# An antibody Fv against a Micromonospora acyl carrier protein

The starting design is an antibody Fv that lies across a largely helical face of its target, an acyl carrier protein from Micromonospora. All structures and binding outcomes described here come from computation, not measurement.

Target: MTDNTRWPPGFEALLRRYLTIDEGAELTPEMALAEHGLDSMATVSLLLDLESEYAVTIPDDRLMDFVTTDVGGLWKMLADAGATPSVARDGGGMSR

Starting Fv: VH: EVQLVESGGGLVQPGGSLRLSCAASGFTSSDIQMHWVRQAPGKGLEWVAYINTGAGYTSYADSVKGRFTISADTSKNTAYLQMNSLRAEDTAVYYCARSSGISASGFLAAYWGQGTLVTVSS VL: DIQMTQSPSSLSASVGDRVTITCRASQSIRSLLAWYQQKPGKAPKLLIYSASNLESGVPSRFSGSGSGTDFTLTISSLQPEDFATYYCQQYLVPPWTFGQGTKVEIK

Backbone model:
Amino acid sequence: MTDNTRWPPGFEALLRRYLTIDEGAELTPEMALAEHGLDSMATVSLLLDLESEYAVTIPDDRLMDFVTTDVGGLWKMLADAGATPSVARDGGGMSR
Amino acid sequence: EVQLVESGGGLVQPGGSLRLSCAASGFTSSDIQMHWVRQAPGKGLEWVAYINTGAGYTSYADSVKGRFTISADTSKNTAYLQMNSLRAEDTAVYYCARSSGISASGFLAAYWGQGTLVTVSS
Amino acid sequence: DIQMTQSPSSLSASVGDRVTITCRASQSIRSLLAWYQQKPGKAPKLLIYSASNLESGVPSRFSGSGSGTDFTLTISSLQPEDFATYYCQQYLVPPWTFGQGTKVEIK
């Protein structure tokens, strides 16, 4: 119901490929990336995948924030750079 | 006008300790974004450690983790490198380097000191 | 860790020559690539940041190009003061690794 104030499903799916989180556990905005298995090589890969997925570039002066942030901060950072939610998966053809 | 001055280098035996200092002047920000980079005799540059006091962030090369500690005193505009459990392979000239903090990321080593020599030898 | 590989390791050139040094990253670093010049007994000096931006006070005969994994430093007309060792460095993520260096010598 709060789609624009929360990350899209594709963002969550992408993060789960990099973070150490039990399958089925809720991904929360307060989860620190560094505490969930993200080493420096994975950090580079995650950054590049997110920039590609959302067609944005994290500004150079925000890269410190990228390495120190939590999940909610990461989505805000992408949104501030111009990221918009992907088209939701096919959910029955409702338009509006 | 912008100046970085390293000090604290010297001769030390293996297993010993040294503390390096990097005093900065001519910078407008009170926060410190500082690297330590070393160069063994006749060798290339190796990044060692980084501190950003504004972000509360430090990072270390794997070769020094657990032995070296970077810190800073913003009131003195000075960064430090505490080096413990020193080994022969730590022998190098140690440079401090600082970001300008303007158009580049805080990780860019824009300004460099002249270095201080650390020799670890029996 | 992101590996930075420079080519060549050394070269000999004459004053006035065009010199090209390459740097390859083991994975994309976007354009977060710096070039440094180091003369014997001196600290490194920043020449170029963000792959192509010339640092203030650096002569215009220096230029940088590239993005992603492949980068080039070019000196359009080598001068006597340009004989030095040149390093690339990625500054996207830690550890902020350097290339092994390229020594430019007088022929």

Antibody residues carry H: or L: for the heavy or light chain and are numbered sequentially along each chain, without an antibody numbering scheme. Target residues have no prefix.

In CDR-H2, H:Y50, H:N52, H:A55 and H:Y57 gather around M64, with H:Y57 extending to V67 and T68. H:F107 of CDR-H3 covers L63, M64 and V67. On the light chain, L:I2, L:Q27, L:L92 and L:V93 share a mostly nonpolar stretch comprising M41, T43, V44 and L47, and the backbone of L:P94 hydrogen-bonds to S40. L:R30 forms salt bridges with E51 and D60, while L:L32 rests against D60 and L63.

Each variant is built on, and compared with, the template, meaning the best design so far.

## The nonpolar surface from V44 to T68

With H:F107L in CDR-H3, predicted binding is weaker. The phenyl ring spans L63, M64 and V67, whereas the leucine variant cannot be placed with confidence. Leucine keeps the hydrophobicity, so the ring's breadth may be what matters.

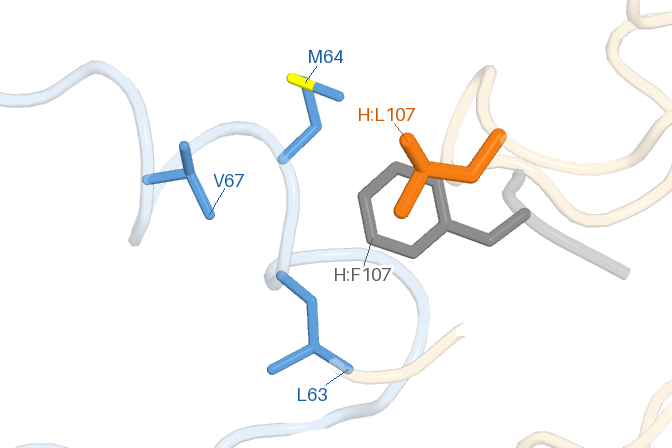
H:F107L beside L63, M64 and V67, with the old side chain gray, the new one orange and target residues blue. Here and below, any dashes link polar atoms that lie close in one sampled model; some don't hold up in repeat predictions, and the text doesn't count them.

H:Y57D in CDR-H2 is predicted to be deleterious. Tyrosine lies over M64, V67 and T68, and a short carboxylate is probably a poor cover for this mostly nonpolar surface. The variant's pose is uncertain, so its contacts are unknown.

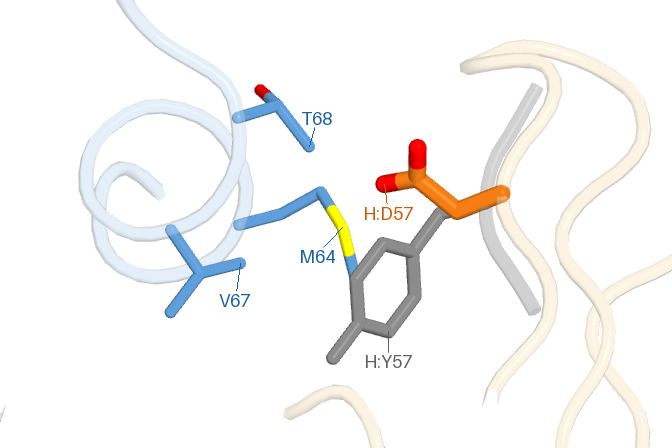
H:Y57D near M64, V67 and T68, with the variant laid onto the template's pose.

For L:L92I in CDR-L3, predicted binding is improved, and the variant becomes the template. Isoleucine keeps leucine's contacts with V44 and L47 but gives up L63. Branching closer to the backbone may suit the space better, though the contacts alone do not explain the gain.

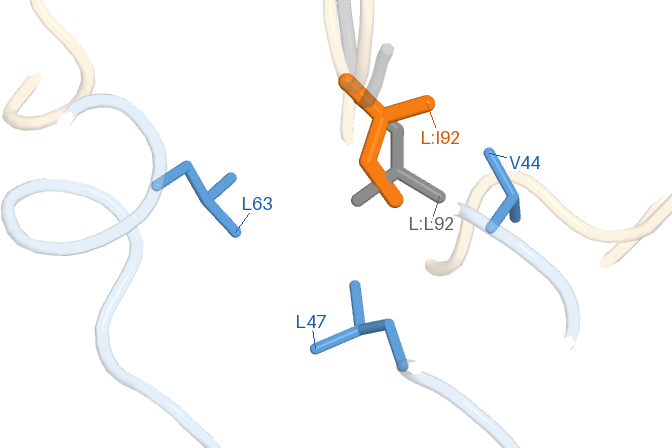
L:L92I with V44, L47 and L63.

The predicted effect of H:Y50H in CDR-H2 is negative. The smaller, more polar ring still meets M64, but H:N52 and H:A55 lose that residue and H:Y57 loses V67. Instead, L:V93 and L:P94 reach V67, and L:W96 reaches M64. Tyrosine may therefore help seat the whole of CDR-H2.

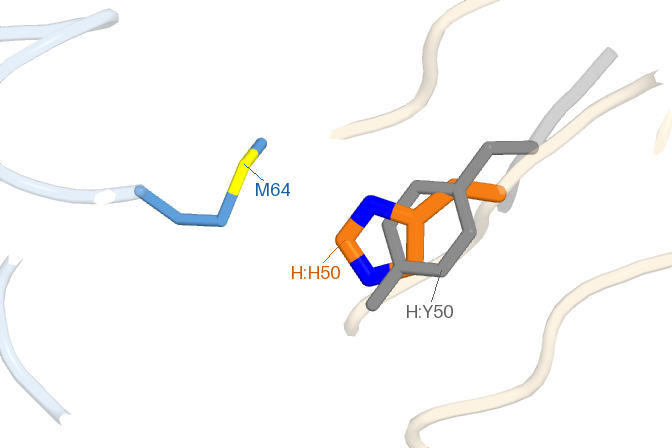
H:Y50H next to M64.

## The acidic edge and neighboring loops

Combining H:S105Y/L:P94L, in CDR-H3 and CDR-L3, reduces predicted binding. In the template, the serine grazes D60 and D61 and the proline's backbone bonds to S40. The variant has no reliable pose, and this pairing cannot separate the effect of added bulk from that of losing proline's rigidity.

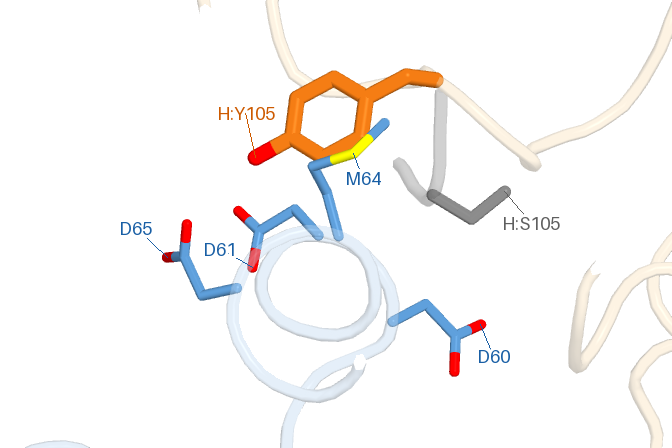
H:S105Y near D60, D61, M64 and D65, with the variant laid onto the template's pose.

The modelled interaction gets stronger with H:G106D in CDR-H3, which is carried forward. Glycine makes no consistent contact, and aspartate only brushes M64. So light a touch explains little; replacing a flexible glycine may steady the loop next to H:F107.

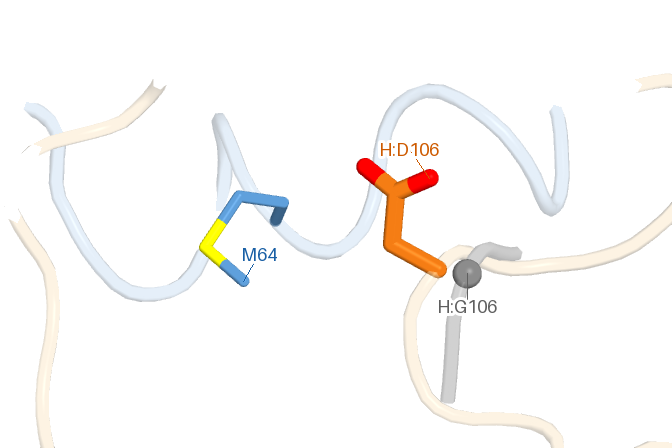
H:G106D beside M64.

L:R30S in CDR-L1 makes predicted binding much weaker. Arginine lies along L48 and E51, pairs its charge with E51 and D60, and hydrogen-bonds to the backbone of I58 in a target loop. Serine has neither the reach nor the charge for this, which plausibly accounts for the loss, although its pose is unresolved.

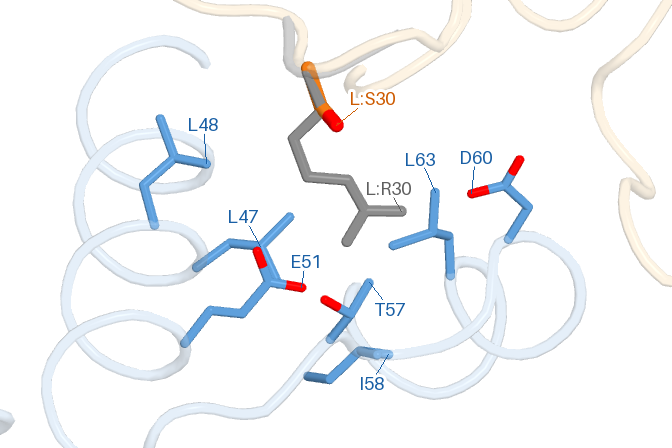
L:R30S near L48, E51, I58 and D60, with the variant laid onto the template's pose.

H:A104E/L:L32M, in CDR-H3 and CDR-L1, is predicted to be about neutral and is not retained. Glutamate skims D61 just as alanine does, and methionine takes over leucine's packing against D60 and L63. A peripheral replacement and a conservative one appear to be tolerated together.

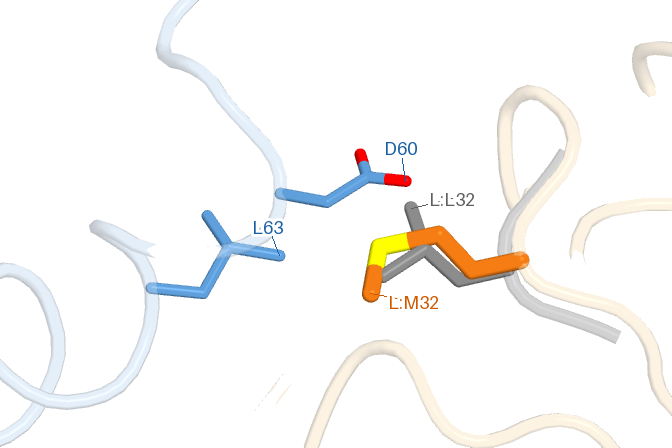
L:L32M against D60 and L63.

With H:S105Y alone, predicted binding is reduced. Serine's faint contact with D60 disappears, and the tyrosine finds no stable partner. H:F107 also loses V67, L:L32 loses L63, and L:R30 no longer packs against E51, suggesting that the bulky ring disturbs the surrounding fit.

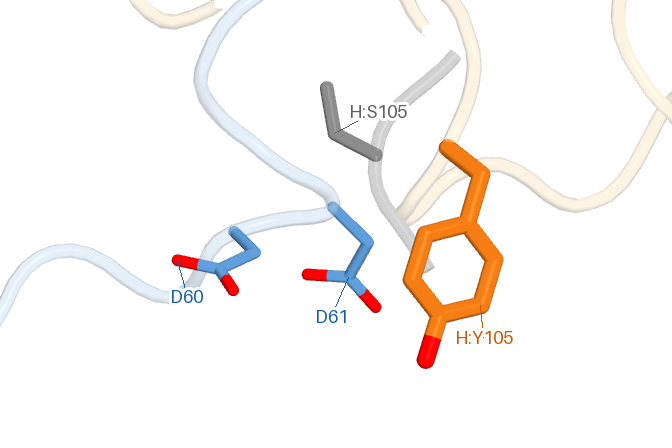
H:S105Y near D60 and D61.

H:I102G in CDR-H3 leaves predicted binding essentially unchanged, and the template stays. Isoleucine has no lasting contact with the target, while glycine just grazes D61. H:F107 slips off V67, apparently at little net cost.

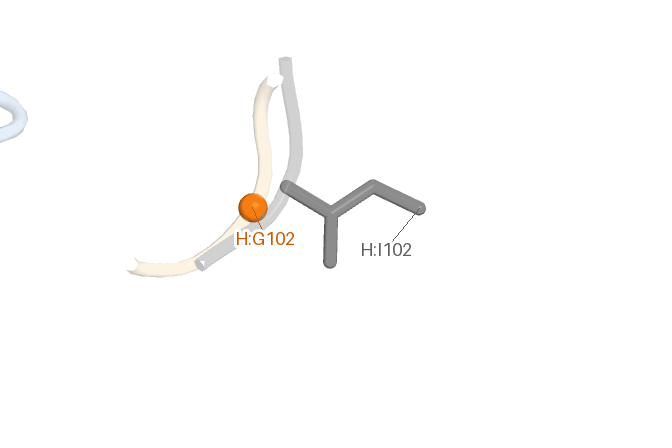
H:I102G, with no target residue close enough to be drawn.

The predicted effect of H:S105E/H:F107L is strongly negative. Glutamate loses serine's touch on D60, leucine retains only M64 of the ring's partners, and H:N52 comes away from M64. The leucine is already unfavorable alone on an earlier template, and a carboxylate near D60 and D61 may add repulsion, but their shares are unknown.

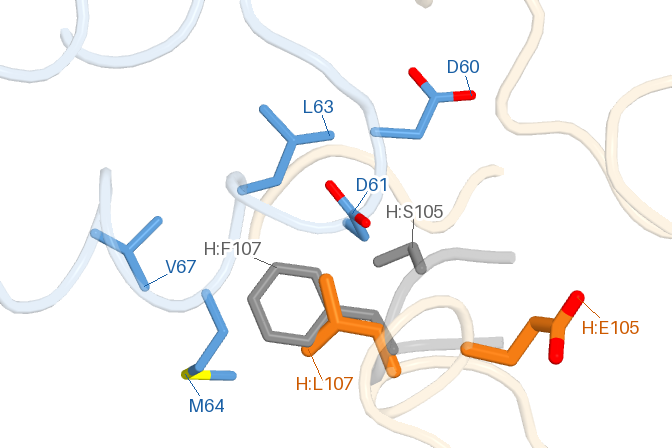
H:S105E/H:F107L with D60, D61, L63, M64 and V67.

Predicted binding is weaker for L:R30M. Methionine packs against L47 and L48, and L:S50 gains a hydrogen bond to D60, but arginine's salt bridges and its bond to I58 are gone. A long nonpolar chain seems to replace only part of what arginine supplies.

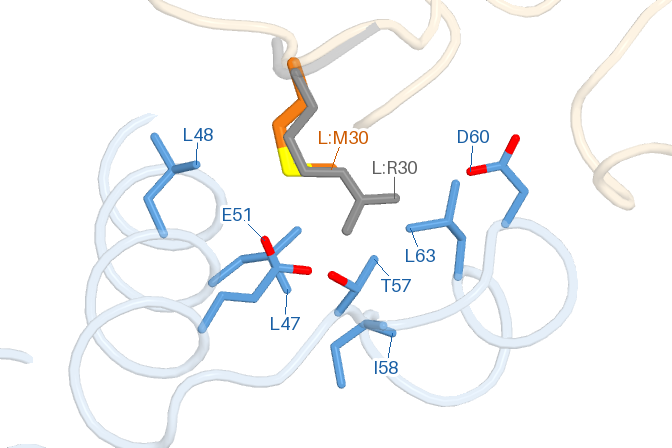
L:R30M among L47, L48, E51, I58 and D60.

L:R30H is predicted to be strongly deleterious. Histidine touches L47 and hydrogen-bonds to E51, but loses L48, I58 and the salt bridges. Shorter and usually uncharged, it fares worse than methionine, which suggests that length counts here alongside charge.

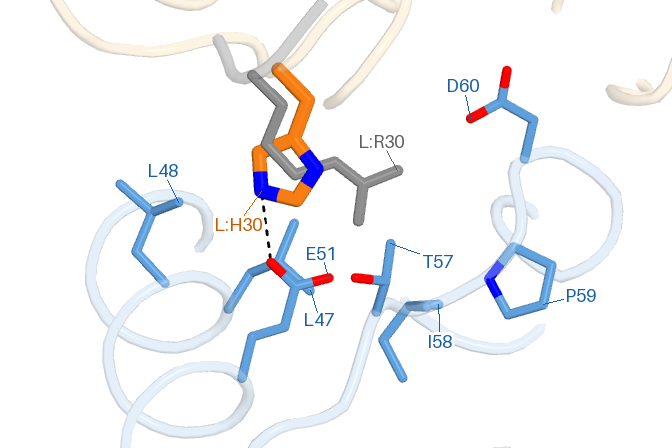
L:R30H among L47, L48, E51, I58 and D60.

## Around L63 and M64

With H:F107P, the modelled interaction gets much weaker. Proline keeps M64 but loses L63 and V67; H:N52 and H:A55 leave M64, and L:R30 stops packing against E51. H:S105 gains a hydrogen bond to the D61 backbone, L:P94 reaches V67 and L:W96 reaches M64, without making up the loss. Proline probably both removes the broad ring surface and bends the loop.

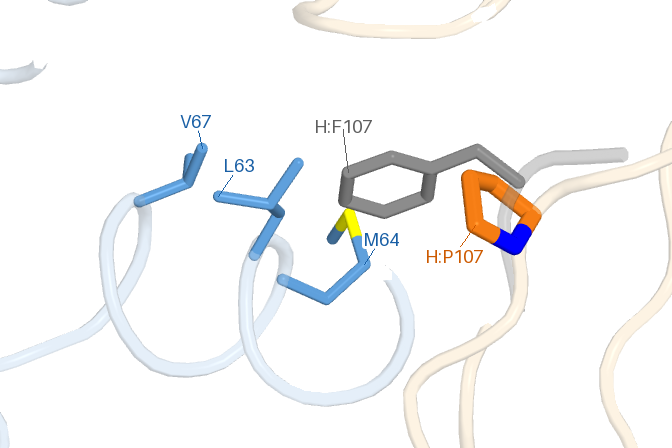
H:F107P with L63, M64 and V67.

H:Y57L greatly reduces predicted binding. Where tyrosine covers M64, V67 and T68, leucine only skims S40 and M64. H:Y50 also loses M64, and H:F107 loses V67. With aspartate unfavorable too, this position appears to need the size and shape of the ring rather than hydrophobicity alone.

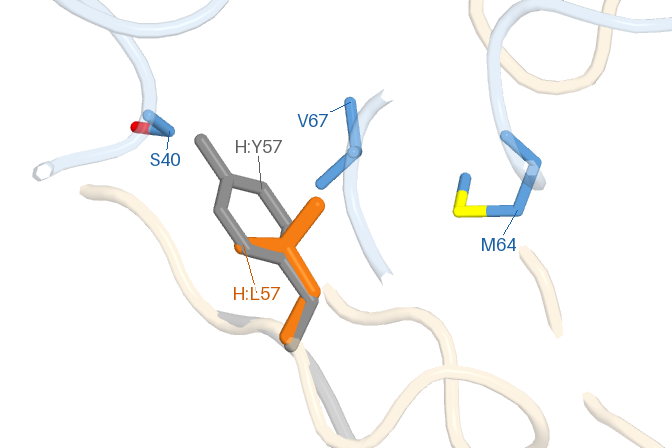
H:Y57L near S40, M64 and V67, with the template laid onto the variant's pose.

For L:L32A/L:I92L, predicted binding is weaker. Alanine drops leucine's contacts with D60 and L63, while the restored L:L92 adds L63 to V44 and L47. H:D106 settles against M64 and L:R30 reaches L47. Because the pair also undoes an earlier favorable replacement, the loss cannot be assigned to alanine alone.

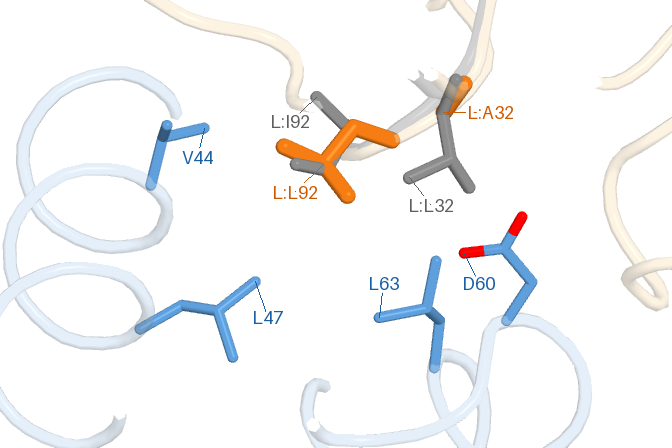
L:L32A/L:I92L with V44, L47, D60 and L63.

H:N52V in CDR-H2 has a negative predicted effect. Valine meets M64 as asparagine does, and the only contact lost is the packing of L:R30 against E51, in the other chain. These contacts offer no clear explanation.

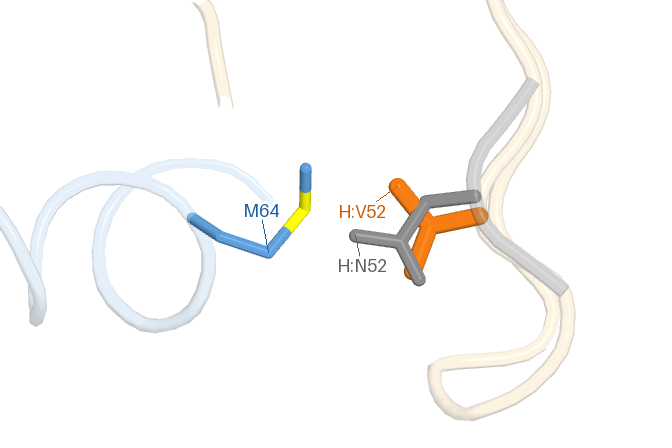
H:N52V next to M64.

With H:I102G/L:W96A, in CDR-H3 and CDR-L3, predicted binding is much stronger, and the variant becomes the template. Neither position contacts the target consistently, before or after. H:D106 now packs against M64, and L:V93 gains V67 as H:F107 leaves it. Since H:I102G alone is about neutral, the gain probably depends on L:W96A, by itself or together with the glycine. Removing bulk may let the loops settle differently.

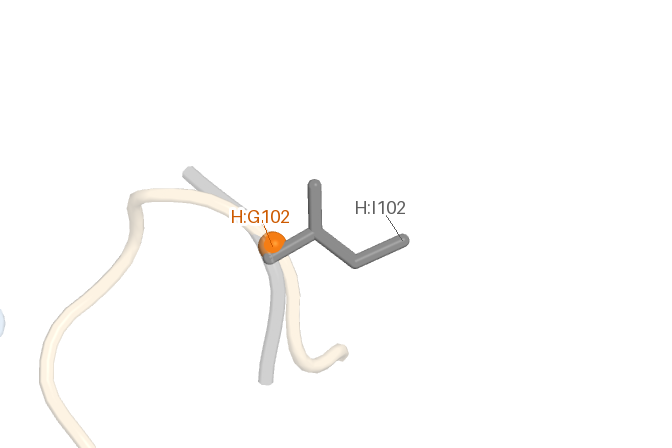
H:I102G, with no target residue near enough to appear.

## The assembled interface

That variant is the best overall. It carries H:I102G/H:G106D/L:L92I/L:W96A, has a confidently modelled interface, and is predicted to bind much more strongly than the starting design. In it, H:S105 packs against D60, and L:Q27 hydrogen-bonds to S45 and the backbone of M41.

Final Fv: VH: EVQLVESGGGLVQPGGSLRLSCAASGFTSSDIQMHWVRQAPGKGLEWVAYINTGAGYTSYADSVKGRFTISADTSKNTAYLQMNSLRAEDTAVYYCARSSGGSASDFLAAYWGQGTLVTVSS VL: DIQMTQSPSSLSASVGDRVTITCRASQSIRSLLAWYQQKPGKAPKLLIYSASNLESGVPSRFSGSGSGTDFTLTISSLQPEDFATYYCQQYIVPPATFGQGTKVEIK

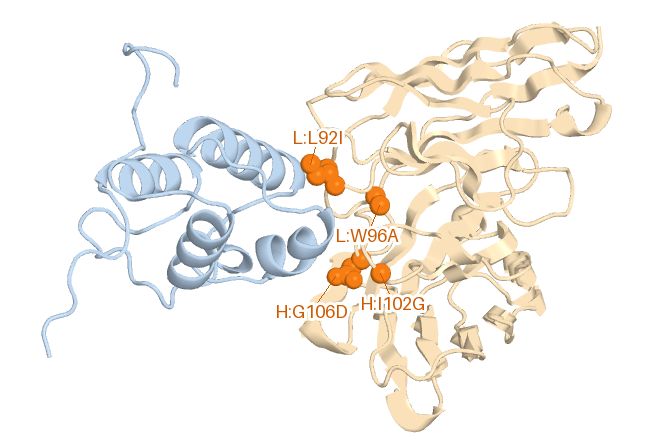
The final complex, with the target pale blue, the Fv pale orange and side chains that differ from the start as orange spheres.

## What the target favors

The predictions favor aromatic cover for the surface around M64: tyrosines at H:50 and H:57 and phenylalanine at H:107, supported by asparagine at H:52. At the acidic edge they favor arginine at L:30, whose long chain lies along L48 and whose charged tip joins E51, D60 and the I58 backbone. Medium-sized nonpolar side chains suit the remaining patches, with isoleucine at L:92 against V44 and L47, and leucine or perhaps methionine at L:32 against D60 and L63.

The same predictions argue against shrinking the aromatic rings, shortening or neutralizing L:R30, or putting a bulky ring at H:105. They favor aspartate over glycine at H:106, and alanine at L:96 paired with glycine at H:102, so loop positions with little or no direct contact deserve attention too.